How does a small protein grip a surface where many of the available hydrogen-bond partners belong to the backbone? Such groups have little freedom to turn toward a binder, and any water stripped from them has to be paid for. That was the problem at this site on RuvC, the crossover junction endodeoxyribonuclease of Petrotoga mobilis.

The target sequence was: MVILGIDPGYGRIGYGVLEKKGNMFNLIDYGVIYTSKEDELPKRLLNIDEQLRNLIETYKPDESAVEKLYFFKNVATAIQVGEARGVILLCLEKENIPIYEYTPFQIKQAVTGYGRAEKGQIQRTLKLLLKLEKTPTPDDAADALATAFCHGNFRRSFKNAGY

The starting minibinder, 88 residues long, was: MRKITLSDGTELDVIKLINLENHVQIYARRPVPSGDEGYYLRAVYTFVRDDNGELVPVSAYKYEAPDGDEDVEYEKIDVNFDVYEYLQ

Computed backbone of the complex, before any changes:
Amino acid sequence: MVILGIDPGYGRIGYGVLEKKGNMFNLIDYGVIYTSKEDELPKRLLNIDEQLRNLIETYKPDESAVEKLYFFKNVATAIQVGEARGVILLCLEKENIPIYEYTPFQIKQAVTGYGRAEKGQIQRTLKLLLKLEKTPTPDDAADALATAFCHGNFRRSFKNAGY
Amino acid sequence: MRKITLSDGTELDVIKLINLENHVQIYARRPVPSGDEGYYLRAVYTFVRDDNGELVPVSAYKYEAPDGDEDVEYEKIDVNFDVYEYLQ
């Protein structure tokens, strides 16, 4: 089963691609979708859609895991991330890829056992779990990879539809 | 039902075990005596395999919550058991 993890954002969207076979995880890829600050909102959203479609064509994920939107103090930032997240969800839905959502606390607990883990602890633990040569960077990509890993854990732990 | 005993003698019931190739987690809980229905003292133990294939503890925490993944106060605890006893 191939899992696509997404850390939603506006200018930077983390992605991580894991294969789960039984009790094993294999890293396929991770990185960041970038958009240009020089582009207007509609063009930035189109760029997100195009890059995400390319990832879907390349890796053919069976399921997707998206970090739940967390409250922001800056209203403008929250709106932009919400708009980008809407494009991401629509793209996945059009490709008939099941979408699962996880809170930051669920993701942190699944990786490290500590729902308030710092990013460094998450990244070091991911390196160990996936036998990486170096700690995954940047933070957005590492967070998306953690989201994909969290989804793989939750599927083994729950007997329910949608998870 | 398997149990884990904290350093202070408190017993928790093991309710979930995640056993992946390089990652083991044990979730345990007990009802809080003065808490509402569904409110638990919880513990989560996390182990990863080292280069020799041995499971080593990465973290162990206790906390009180109705659900196991809430944004609550965590307290670090000791791992005082052999994880391999729980994997069979």

Every structure and binding outcome here was computed, and none was measured at the bench. The binder laid its strands and loops across the target's helices and loops, and each variant was compared with the parent sequence, meaning the best design up to that point.

The first substitution, Lys16 to Tyr in the binder's second strand, left predicted binding about the same. Both side chains rested against target Ser157, and tyrosine added a hydrogen bond to the backbone of target Asn153. The extra bond brought no evident benefit, so lysine stayed.

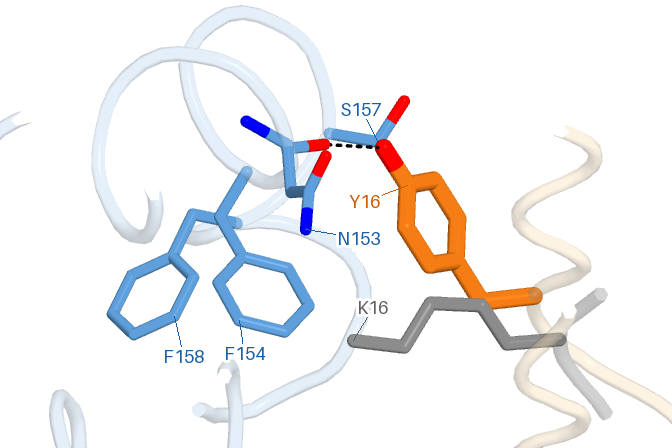
Binder Lys16 to Tyr, with the old side chain in gray, the new one in orange, and target Asn153, Phe154, Ser157 and Phe158 in blue. Each close-up shows one of several predicted models, with close polar atoms joined by dashes; a bond that most other predictions lack is treated as absent in the text.

Asp71 to Arg, in a binder loop, was predicted to be harmless. Aspartate had touched target Phe105 and formed a salt bridge with target Arg116. Arginine gave up both, but it and binder Glu70 gained backbone hydrogen bonds to Arg116, perhaps offsetting the charge reversal. The parent sequence was retained.

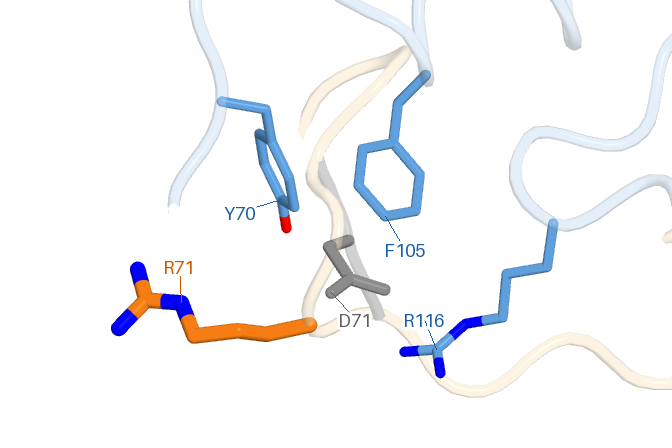
Binder Asp71 to Arg, with target Tyr70, Phe105 and Arg116.

Gln25 to His, in the binder's third strand, scored far below the parent sequence. Glutamine had hydrogen-bonded to the backbone of target Gln109. The variant could not be placed reliably, so we can only infer that a rigid ring failed to reach where the flexible amide had.

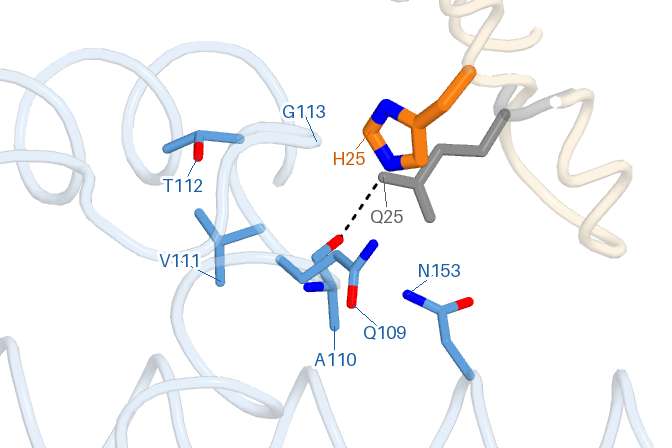
Binder Gln25 to His, with target Gln109 through Gly113 and Asn153.

Tyr74 to Val, in a binder loop, made predicted binding weaker. Tyrosine had hydrogen-bonded to target Gln109 and lain against target Tyr114 and Gly115. No dependable arrangement emerged for valine, whose short, nonpolar side chain probably could not replace those contacts.

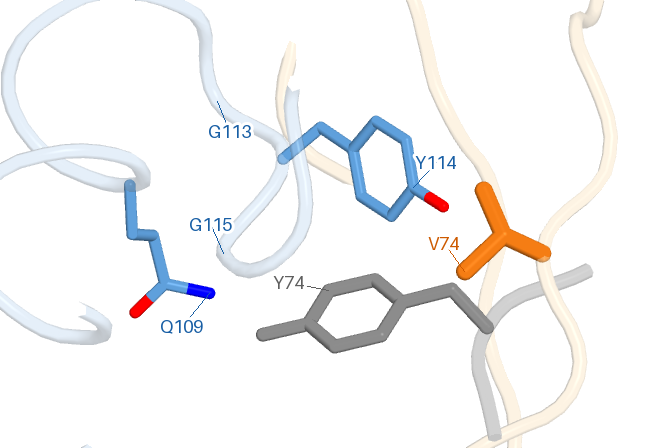
Binder Tyr74 to Val, with target Gln109, Gly113, Tyr114 and Gly115.

His23 to Asp, in the binder's third strand, was strongly disfavored by the calculation. Histidine had bonded to the backbone of target Ala110 while nestling against target Leu129 and Phe149. The variant's geometry was uncertain, but a carboxylate would plausibly suffer beside greasy side chains, and it has no hydrogen to donate to a carbonyl.

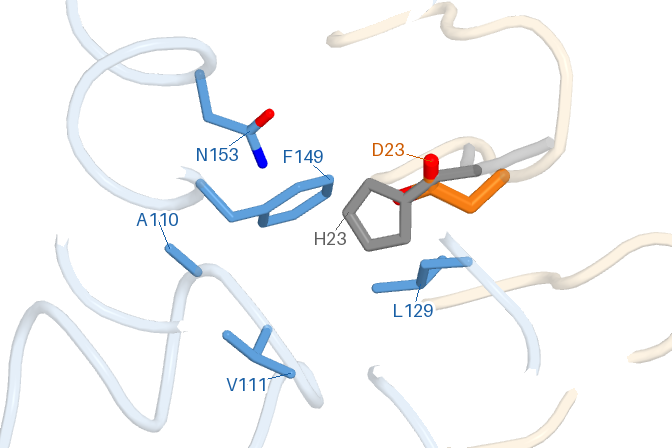
Binder His23 to Asp, with target Ala110, Val111, Leu129, Phe149 and Asn153.

Binder Tyr74 to Asn underperformed in silico. With no trustworthy structure to inspect, one reading is that asparagine, although polar, was too short to take over tyrosine's contacts with target Gln109, Tyr114 and Gly115.

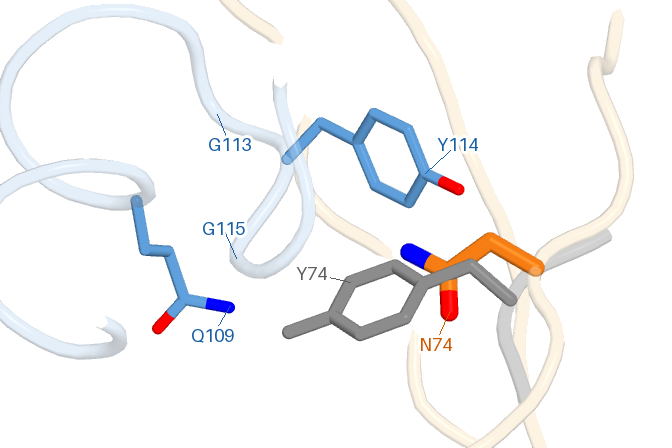
Binder Tyr74 to Asn, with target Gln109, Gly113, Tyr114 and Gly115.

Binder His23 to Gln scored about level with the parent sequence and was not kept. Glutamine lost target Phe149 but still touched Leu129, and its hydrogen bond went to the target backbone at Val111 instead of Ala110. Set beside aspartate, this suggested that a neutral donor mattered more than the ring.

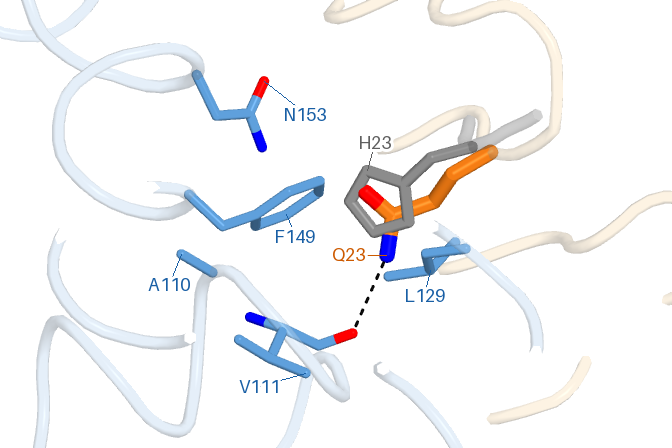
Binder His23 to Gln, with target Ala110, Val111, Leu129, Phe149 and Asn153.

Binder Tyr74 to Glu made predicted binding stronger, and this variant became the parent sequence. Glutamate gave up the bond to target Gln109, but lay against target Phe105 and Tyr114 and hydrogen-bonded to the backbone of Gly115 and Arg116 in the target's loop. A carboxylate suits backbone NH groups, and glutamate probably had the reach that valine and asparagine lacked.

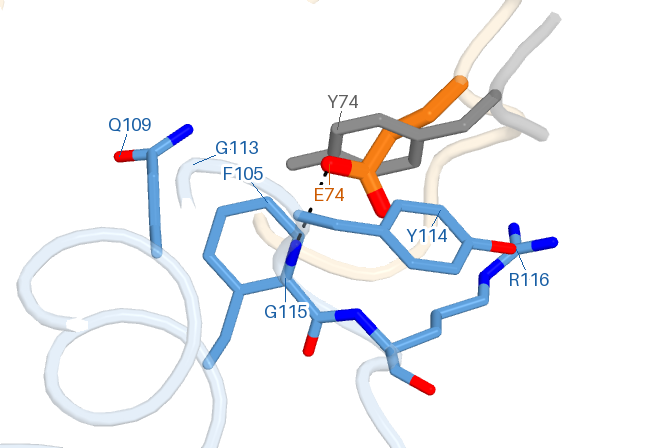
Binder Tyr74 to Glu, with target Phe105, Gln109, Tyr114, Gly115 and Arg116.

Thr5 to Lys, in the binder's first strand, was neutral in the calculation and was set aside. Neither residue made a lasting contact with the target.

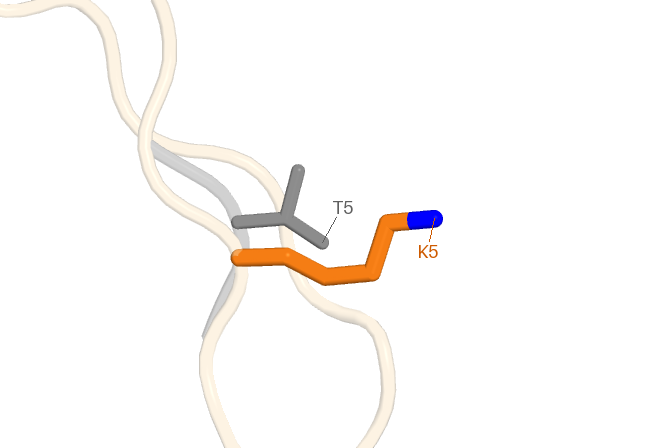
Binder Thr5 to Lys, with no target residue near enough to draw.

Glu21 to Asn, in a binder loop, was predicted to be helpful and was carried forward. Both residues touched target Met24 and paired backbone to backbone with target Asn23. Asparagine traded a salt bridge with target Lys131 for a hydrogen bond to the backbone of target Phe25, while binder Asn22 settled against target Leu129 and Lys131. That closer fit may have been worth more than the charge pair.

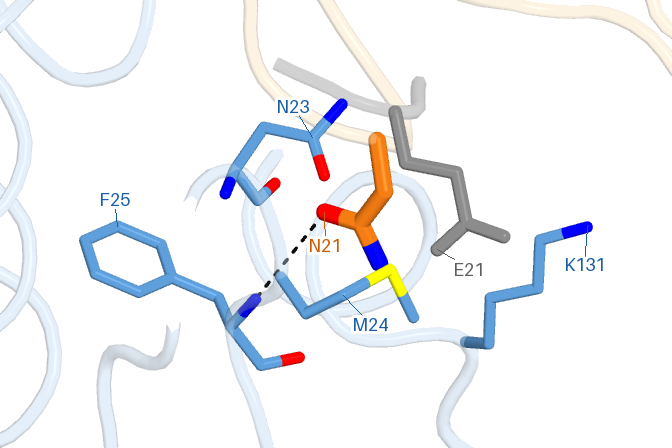
Binder Glu21 to Asn, with target Asn23, Met24, Phe25 and Lys131.

With binder Gln25 to Arg, predicted binding was far weaker. In the parent sequence, glutamine now bonded to target Asn153 and to the target backbone at Gln109 and Ala110. Arginine yielded no reliable placement, and was presumably too bulky and too highly charged for that compact network.

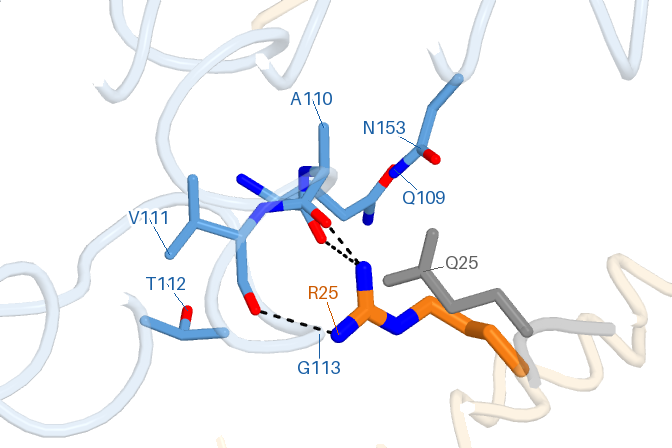
Binder Gln25 to Arg, with target Gln109 through Gly113 and Asn153.

Binder Asn21 to Leu scored far below the parent sequence. The backbone pairing with target Asn23 survived, but the hydrogen bond to target Phe25 disappeared, as did the one from binder Gln25 to target Asn153. Since leucine roughly resembles asparagine in shape, the polar amide was probably what counted.

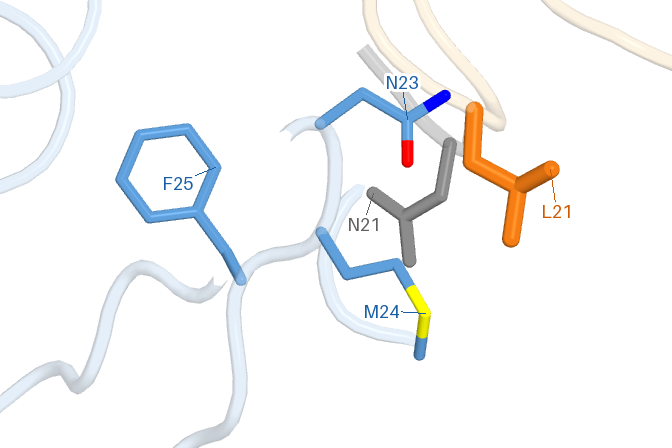
Binder Asn21 to Leu, with target Asn23, Met24 and Phe25.

Val58 to Leu, in the binder's fifth strand, outperformed the parent sequence by a wide margin in silico and replaced it. Valine had made no consistent contact, and leucine only grazed target Val111, Thr112 and Thr125. Elsewhere, binder Leu20 reached target Lys20, and binder Asn21 bonded to target Asn26. The longer side chain may have improved the overall seating, but its own light contacts did not explain so large a gain.

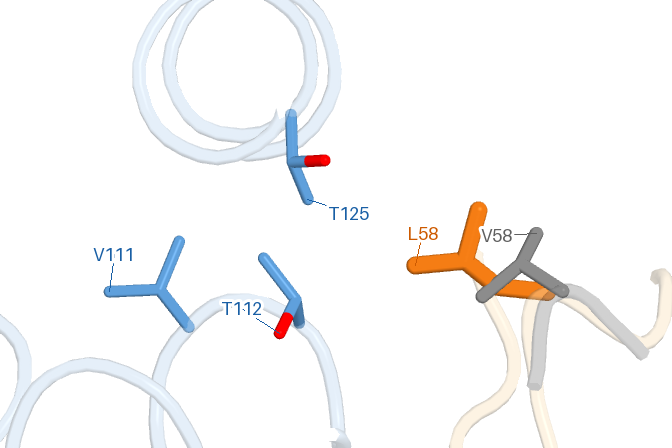
Binder Val58 to Leu, with target Val111, Thr112 and Thr125.

Leu17 to Gly, in the binder's second strand, was predicted to be very harmful. Leucine had no regular partner on the target, whereas glycine paired its backbone with that of target Phe158. However, binder Asn21 lost its bonds to target Phe25 and Asn26. Glycine tends to destabilize strands, so it may have loosened the support for that loop.

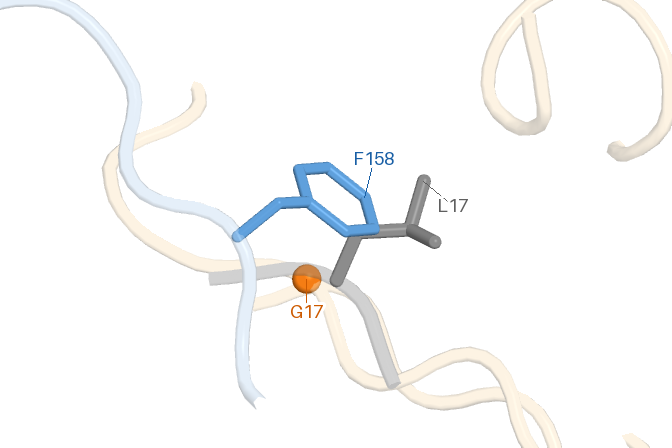
Binder Leu17 to Gly, with target Phe158.

Arg2 to Met, near the binder's amino terminus, left predicted binding essentially unchanged and was not adopted. Neither side chain engaged the target consistently.

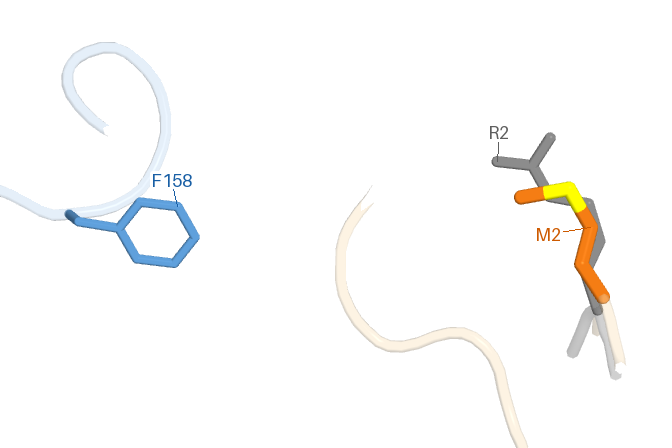
Binder Arg2 to Met, with target Phe158.

The best design overall combined Tyr74 to Glu, Glu21 to Asn and Val58 to Leu. It scored far above the start in the calculation, and its interface was modelled with confidence.

Its sequence was: MRKITLSDGTELDVIKLINLNNHVQIYARRPVPSGDEGYYLRAVYTFVRDDNGELVPLSAYKYEAPDGDEDVEEEKIDVNFDVYEYLQ

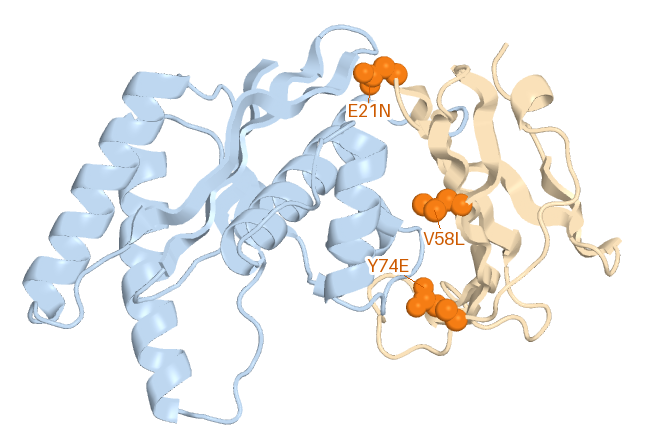
The final complex, with the target in pale blue, the binder in pale orange, and side chains that differ from the start as orange spheres.

So what did this target want? The predictions favored polar side chains sized to meet its backbone: binder Glu74 at target Gly115 and Arg116, binder Asn21 at target Phe25, and binder Gln25 at target Gln109 and Ala110. At binder position 23 they accepted histidine or glutamine, donors that could also rest against target Leu129, and at position 58 they much preferred leucine to valine. Individual salt bridges appeared more dispensable.

On the binder, the predictions argued against valine or asparagine at 74, leucine at 21, aspartate at 23, and histidine or arginine at 25. They also favored keeping leucine over glycine at 17, where a side chain with no steady hold on the target seemed to support those that had one.